# Binding a helix-and-loop patch on ribonuclease VapC

How does a small protein grip a surface that is part oily and part charged? This site on ribonuclease VapC, from a Verrucomicrobiota bacterium, sets leucine, phenylalanine and cysteine side chains among aspartates and an arginine. A binder has to cover the nonpolar groups without cutting the charges off from water or a partner.

The target sequence is: MLLLDANVLIYAFRRDLPKHATAKRWLDTKLSADEPVELLVLSELAFLRITTNRRAFAQPSRFEEALRFLDALRCCPIVSELHPGPEHRSIFVRVARDYHLTGNDLSDAFVVAAAIEAGAILASADRGFARFRGLRWIDPLRGE

The starting 77-residue minibinder is: SSEAEFLEALVELRKKMPLRVARIARMFGLEVAERIFVNLLRRKLGGLTPEQEELVRKLVRELTDENEEELDEIERR

Predicted starting complex, target first:
Amino acid sequence: MLLLDANVLIYAFRRDLPKHATAKRWLDTKLSADEPVELLVLSELAFLRITTNRRAFAQPSRFEEALRFLDALRCCPIVSELHPGPEHRSIFVRVARDYHLTGNDLSDAFVVAAAIEAGAILASADRGFARFRGLRWIDPLRGE
Amino acid sequence: SSEAEFLEALVELRKKMPLRVARIARMFGLEVAERIFVNLLRRKLGGLTPEQEELVRKLVRELTDENEEELDEIERR
């Protein structure tokens, strides 16, 4: 079970990013494989917010273009939505507390807690996820 | 039995998912869409012959072509 972080989606979607080709190849491979691929609404929201933001991109995506990418992704048979379960809040609080996460970094704690609770492997280009004990994490954009 | 299950799976794909197939193909490319649905049916049926895989690829291409105009209309914004 793979949980996709927003940055993997952004790289796979935006052709103007240096790591686009790597992210696209990785995602194409996973969408045509057997391992379940999961999305969090929080990560979909982050994808939409960032790709349409003038402060992030000189040429931001139109909302409809970004939405079509998510819609197509959700059309894939192996893709489904991961919902936080009953243990998520307690795991989230522990991660935030143990790693002194505040402000915008609390989104990382949310994603980490969801992955830990589900027993999922978090796929993210953010190498900061390597620090979290109990998190299974891979960087799909790192060369092997 | 195995052939009957395969043909039933093709009929089901055409009936239930034609716009989904076309959306995947438009966004990720036809070759990726073909691999996705070959893999789906291979999993469901415990394997496919090379001839059956080609029939799946052909169906994906047909559904993509047949639904292109409808998808254009949906995306005309």
């Amino acid at each position: 079970m793979l949980l996709l972080d927003a940055n993997v989606l952004i790289y796979a979607f935006r052709r103007d990013l240096p790591k686009h080709a790597t992210a696209k190849r990785w995602l194409d491979t996973k969408l045509s494989a057997d391992e379940p691929v999961e999305l969090l609404v929080l990560s979909e929201l982050a994808f939409l917010r960032i790709t349409t933001n003038r402060r992030a991109f000189a040429q931001p995506s139109r909302f409809e273009e970004a939405l079509r990418f998510l819609d197509a992704l959700r059309c894939c048979p192996i893709v489904s939505e991961l919902h936080p379960g009953p243990e998520h809040r307690s795991i989230f609080v522990r991660v935030a507390r143990d790693y002194h996460l505040t402000g915008n970094d609390l989104s990382d704690a949310f994603v980490v807690a969801a992955a830990i609770e589900a027993g999922a492997i978090l796929a993210s280009a953010d190498r900061g996820f390597a620090r979290f004990r109990g998190l299974r994490w891979i960087d799909p954009l790192r060369g092997e | 039995s195995s052939e009957a299950e395969f043909l039933e799976a093709l009929v089901e794909l055409r009936k239930k998912m034609p716009l989904r197939v076309a959306r995947i193909a438009r966004m990720f490319g036809l070759e990726v869409a073909e691999r996705i649905f070959v893999n789906l049916l291979r999993r469901k049926l415990g394997g496919l012959t090379p001839e059956q895989e080609e029939l799946v690829r052909k169906l994906v291409r047909e559904l993509t072509d047949e639904n292109e105009e409808e998808l254009d209309e949906i995306e005309r914004r």

All structures and binding effects here are computed, and none has been tested experimentally.

The binder's first helix lies against the target's Leu31 and the stretch from Arg68 to Cys76. Its second helix reaches the target's Asp28, Ser32 to Asp34, and Pro77, and its third supplies a salt bridge. Each round changes the incumbent, the best design so far. Residues are the binder's unless assigned to the target.

## F28Y/E75P

What do a new hydroxyl and a proline do? F28Y/E75P is predicted to weaken binding sharply. Before the change, Phe28 sits among the target's Leu31, Phe69, Ala72, Leu73 and Cys76, and Glu75 pairs with the target's Arg68. The variant has no reliable bound structure. Burying a hydroxyl could be costly, as could putting proline in a helix.

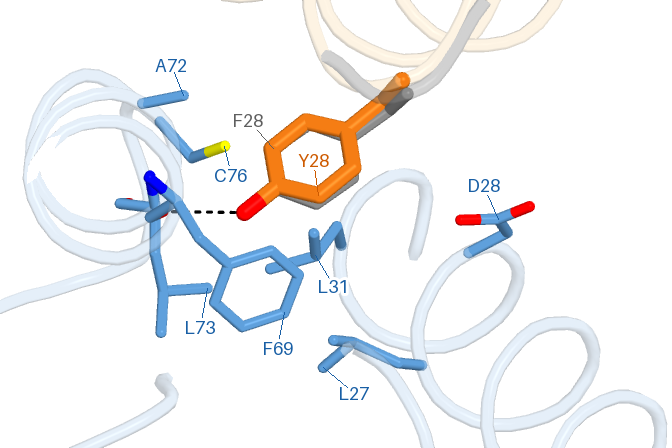
F28Y near the target's Leu31, Phe69 and Leu73, with the old side chain gray, the new one orange and target residues blue. The close-ups each come from a single predicted structure, whose polar contacts are dashed; a bond that most other predictions lack is treated as absent in the text.

## N39A/L40H

Can the second helix spare an asparagine and a leucine? N39A/L40H is predicted to strengthen binding and becomes the incumbent. Ala39 still touches the target's Ser32 but gives up the hydrogen bonds to its Ala33 backbone and Asp34. His40 replaces leucine against the target's Pro77.

Arg43 now bonds to that Ala33 backbone and packs against the target's Ile78, while Phe28 loses the target's Cys76. The smaller alanine may make room for the arginine, though the two changes share the credit.

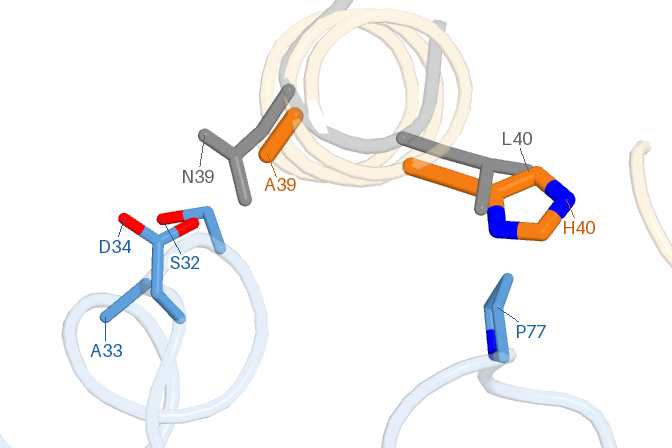
N39A/L40H beside the target's Ser32, Ala33, Asp34 and Pro77.

## M17E/V32Q

What if two nonpolar residues turn polar? With M17E/V32Q, predicted binding stays about the same, and the incumbent stands. Met17 only grazes the target's Pro77, and glutamate makes no lasting contact. Gln32 keeps valine's packing on the target's Asp28 and adds a hydrogen bond to its backbone. Phe28 also regains the target's Cys76, but these additions bring no net gain.

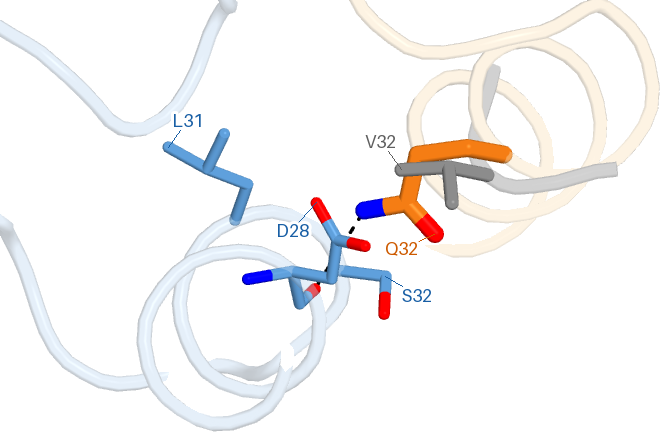
V32Q beside the target's Asp28, Leu31 and Ser32.

## R23S/R35T/I36T/F37Y

How does a set of hydroxyls fare? R23S/R35T/I36T/F37Y is predicted to weaken binding greatly. Ser23 loses arginine's contact with the target's Cys75. Thr35 bonds to the target's Ser32, and Tyr37 stays on its Pro77. Thr36 bonds to the target's Leu31 backbone but drops isoleucine's packing on the target's Leu31, Ser32 and Pro77. The new hydrogen bonds probably fail to repay the lost nonpolar contact.

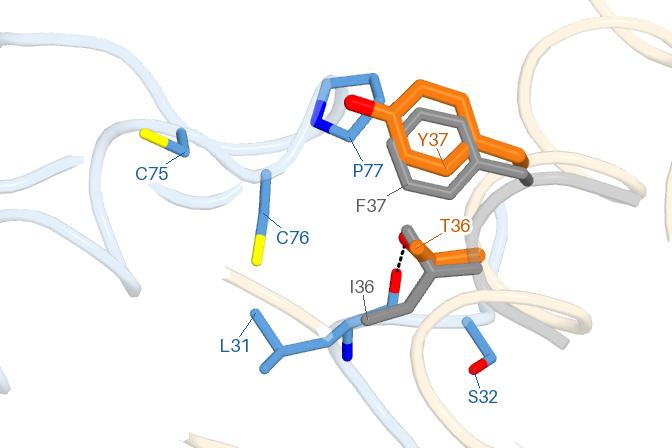
I36T and F37Y with the target's Leu31, Ser32 and Pro77.

## R23M/F28Y/F37L/E75Q

How does Tyr28 do in different company? The prediction for R23M/F28Y/F37L/E75Q is much weaker binding. Tyr28 keeps the ring's contacts and bonds to the target's Leu73 backbone, while Met23 extends from the target's Cys75 to its Asp71 and Ala72. However, Leu37 and Ile36 both leave the target's Pro77, and neutral Gln75 cannot form the salt bridge. Those losses may outweigh the additions.

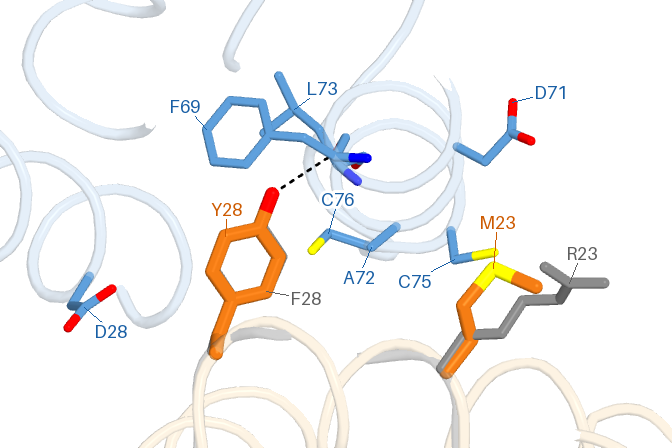
F28Y and R23M near the target's Phe69, Asp71, Leu73 and Cys75.

## R23P/R35K

Are these two arginines replaceable? R23P/R35K is predicted to weaken binding substantially. Lys35, like the arginine before it, only skims the target. Pro23 retains little of the contact with the target's Cys75, and Glu75 stops packing on the target's Arg68. Proline is the likelier culprit, since it lacks the backbone NH that a helix uses for hydrogen bonding.

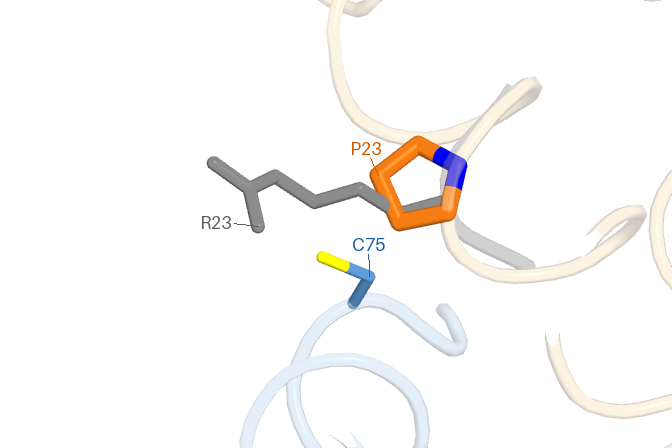
R23P beside the target's Cys75.

## F28L/V32E/F37M/E75L

Can aliphatic side chains replace the rings while an acid changes place? F28L/V32E/F37M/E75L is expected to weaken binding severely. No dependable pose emerges, so the new contacts are unknown. The changes remove the rings that meet the target's Phe69 and Pro77, along with the salt bridge to its Arg68. They also put an acid where Val32 touches the target's Asp28, which could cause repulsion.

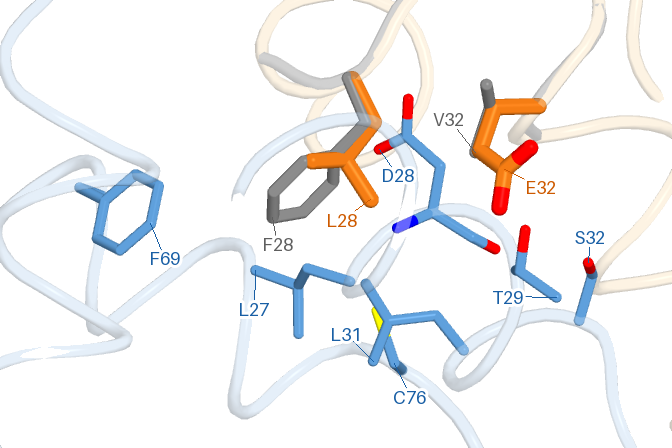
F28L and V32E near the target's Asp28, Leu31 and Phe69, with the variant laid onto the earlier design's pose.

## R23Y/F37L

What if one position gains a ring and another loses one? R23Y/F37L is predicted to weaken binding by a wide margin. Tyr23 keeps the target's Cys75 and also reaches its Arg68 and Asp71, but Leu37 again falls away from the target's Pro77. Proline often packs well against an aromatic face, which may explain part of the loss. Removing the charge of Arg23 could matter too.

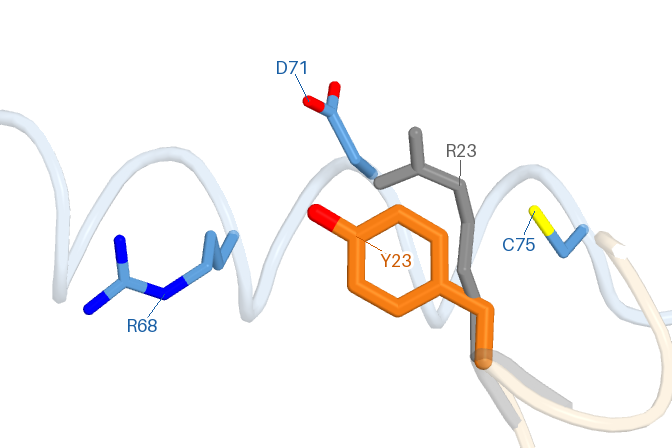
R23Y with the target's Arg68, Asp71 and Cys75.

## R20K/I24V/V32Q/L59E

What comes of trimming the first helix and adding polarity elsewhere? R20K/I24V/V32Q/L59E is predicted to strengthen binding, and all four changes join N39A/L40H in the new incumbent. Lys20 stays on the target's Cys75 without arginine's hydrogen bond to its backbone. Val24 covers the target's Cys75 and Cys76 as isoleucine does, Gln32 again bonds to the target's Asp28 backbone, and position 59 remains off the interface.

Phe28 and Ile36 now both reach the target's Cys76, with Ile36 leaving its Pro77. Shorter side chains may let the helices settle around that cysteine, but no single change can claim the gain.

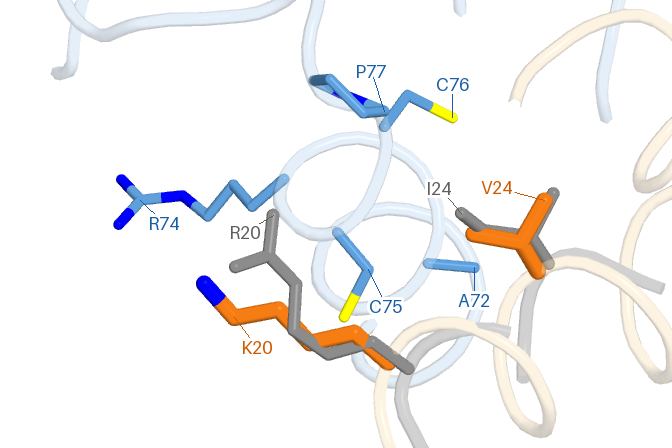
I24V and R20K near the target's Cys75 and Cys76.

## M27F/Q32Y/A39Q/R77E

Is there room for larger side chains? M27F/Q32Y/A39Q/R77E is predicted to weaken binding drastically, and its placement on the target is uncertain. In the incumbent, Met27 lies along the target's Arg68, Phe69 and Ala72, Gln32 meets its Asp28, and Ala39 meets its Ser32. Arg77 has no lasting contact. Enlarging the three contact residues together may crowd the interface.

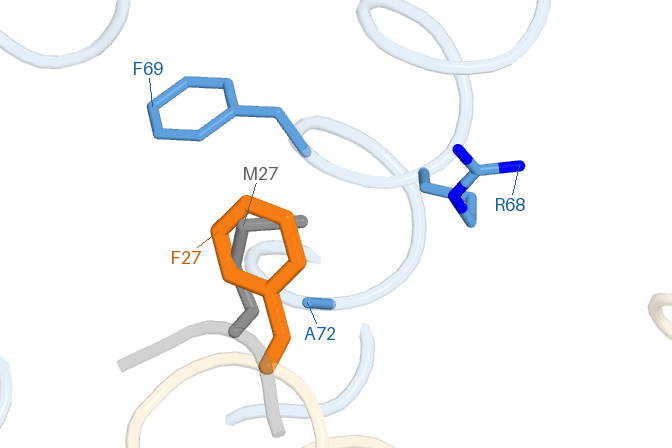
M27F beside the target's Arg68, Phe69 and Ala72.

## L7E/A39G/E75L/R77Q

How much does the salt bridge at position 75 matter? L7E/A39G/E75L/R77Q leaves predicted binding essentially unchanged and is not kept. Leu75 loses the charge pairing but still packs on the target's Arg68 and bonds to it through the binder's backbone. Gly39 only brushes the target's Ser32, and positions 7 and 77 stay clear of the target. The salt bridge seems dispensable here.

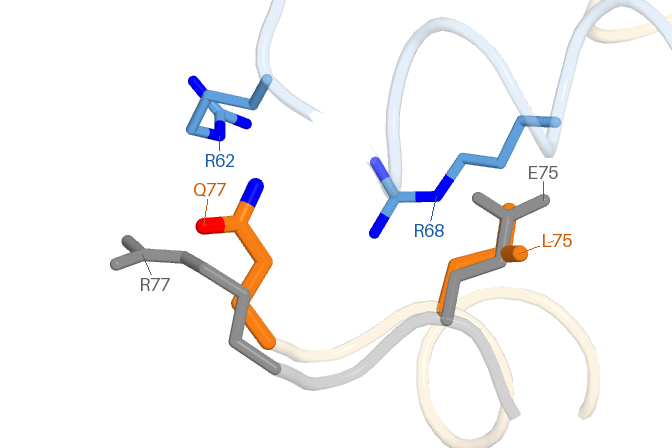
E75L and R77Q with the target's Arg62 and Arg68.

## F28S/Q32S

Can two serines do the work of larger residues? Binding is predicted to weaken dramatically with F28S/Q32S. Ser28 forms hydrogen bonds with the target's Lys24 and Asp28 but abandons the nonpolar patch that phenylalanine covers. Ser32 loses glutamine's hydrogen bond. Met27 shifts from the target's Arg68 toward its Leu73, and Ile36 loses the target's Cys76. The missing ring is the likeliest cause, since serine is too small to fill its place.

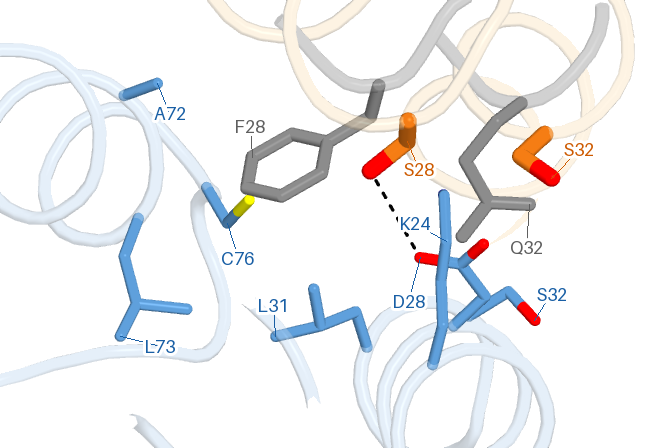
F28S/Q32S among the target's Lys24, Asp28, Leu31 and Leu73.

## M27Q/R35T/A39Q/R43K

Can lysine and glutamine take over around the target's Asp34? M27Q/R35T/A39Q/R43K is predicted to weaken binding considerably. Gln39 bonds to that aspartate, and Thr35 packs on the target's Ser32. Gln27 loses the target's Arg68, and Ile36 loses its Cys76.

Lys43 makes only a hydrogen bond to the target's Asp34 backbone. It gives up arginine's salt bridge, its bond to the target's Ala33 and its packing on the target's Ile78. Arginine's broad guanidinium group may be better suited to serving several partners.

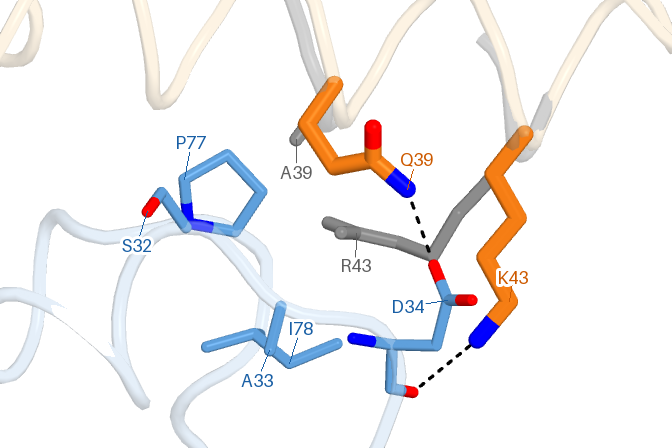
R43K and A39Q near the target's Ser32, Ala33, Asp34 and Ile78.

## M17L/K20E/F37A/R77F

What follows from reversing a charge and moving a phenylalanine? M17L/K20E/F37A/R77F brings a large predicted weakening of binding. Glu20 still packs on the target's Cys75, Leu17 loses methionine's faint contacts, and Phe77 just grazes the target's Glu64. Ala37 loses the target's Pro77, and Ile36 moves there from its Cys76. This again suggests a role for Phe37, although the charge reversal may contribute.

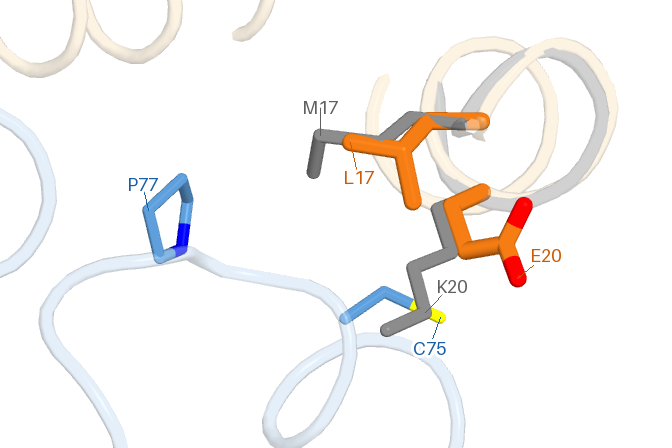
K20E and M17L near the target's Cys75 and Pro77.

## M27V/D65E

Does position 27 need a long side chain? M27V/D65E is predicted to leave binding about level, so the incumbent stays. Val27 loses the target's Arg68 but keeps its Phe69 and Ala72, and position 65 remains away from the target. Gln27 has the same partners in a much poorer variant, so that earlier loss probably reflects its polarity or the accompanying changes.

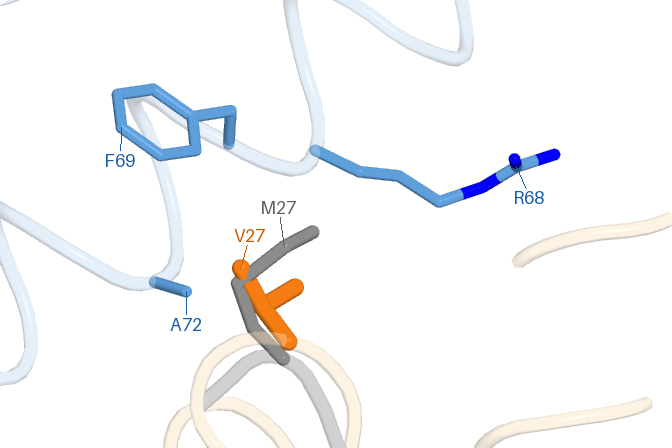
M27V beside the target's Arg68, Phe69 and Ala72.

## R23M/F37W/R43M/E75R

What happens with a larger ring and reshuffled charges? R23M/F37W/R43M/E75R is predicted to weaken binding. Trp37 keeps the target's Pro77, and Met23 touches its Asp71 and Cys75. Met43 preserves arginine's packing but cannot form its salt bridge or hydrogen bond. Arg75 loses contact with the like-charged Arg68 of the target, and Ile36 shifts from the target's Cys76 to its Pro77. The lost polar contacts plausibly contribute.

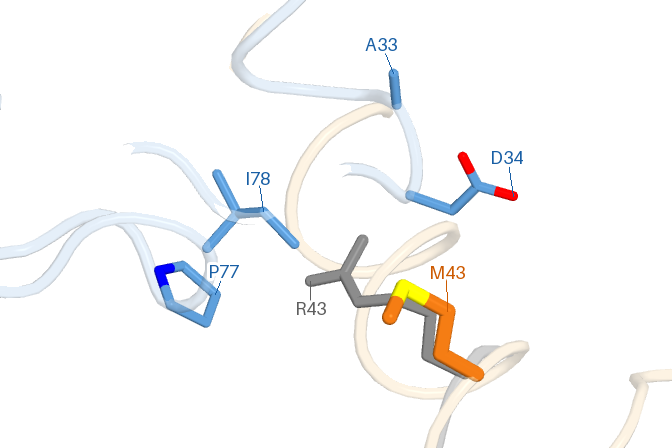
R43M beside the target's Ala33, Asp34 and Ile78.

## What this VapC site wants

The best design carries R20K/I24V/V32Q/N39A/L40H/L59E and is predicted to bind far more strongly than the start, with a confidently modeled interface.

Its sequence is: SSEAEFLEALVELRKKMPLKVARVARMFGLEQAERIFVAHLRRKLGGLTPEQEELVRKEVRELTDENEEELDEIERR

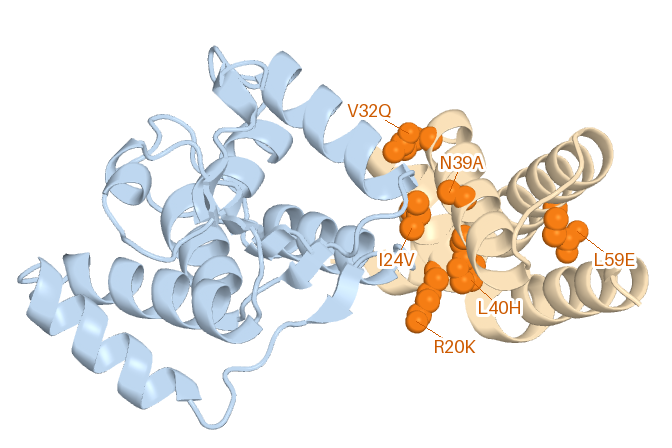
The final complex, with the target pale blue, the binder pale orange and side chains that differ from the start as orange spheres.

The predictions favor a nonpolar core, with Phe28 on the target's Leu31, Phe69 and Leu73, and with Val24 and Ile36 joining it around the target's Cys76. Methionine or valine suits position 27. Phe37 covers the target's Pro77 alongside His40, and Arg23 and Lys20 lie against the target's Cys75. At the polar edge, the predictions favor Arg43 at the target's Asp34, with a small residue at 39. Gln32 fits beside the target's Asp28, and position 75 accepts glutamate or leucine.

The models argue against proline in the helices, added bulk at 27, 32 and 39 together, and trading nonpolar packing for hydrogen bonds. Every variant that replaces Arg23, Phe28, Ile36, Phe37 or Arg43 is predicted to bind more weakly. None is changed alone, so their individual importance remains an inference, but the predictions favor keeping all five.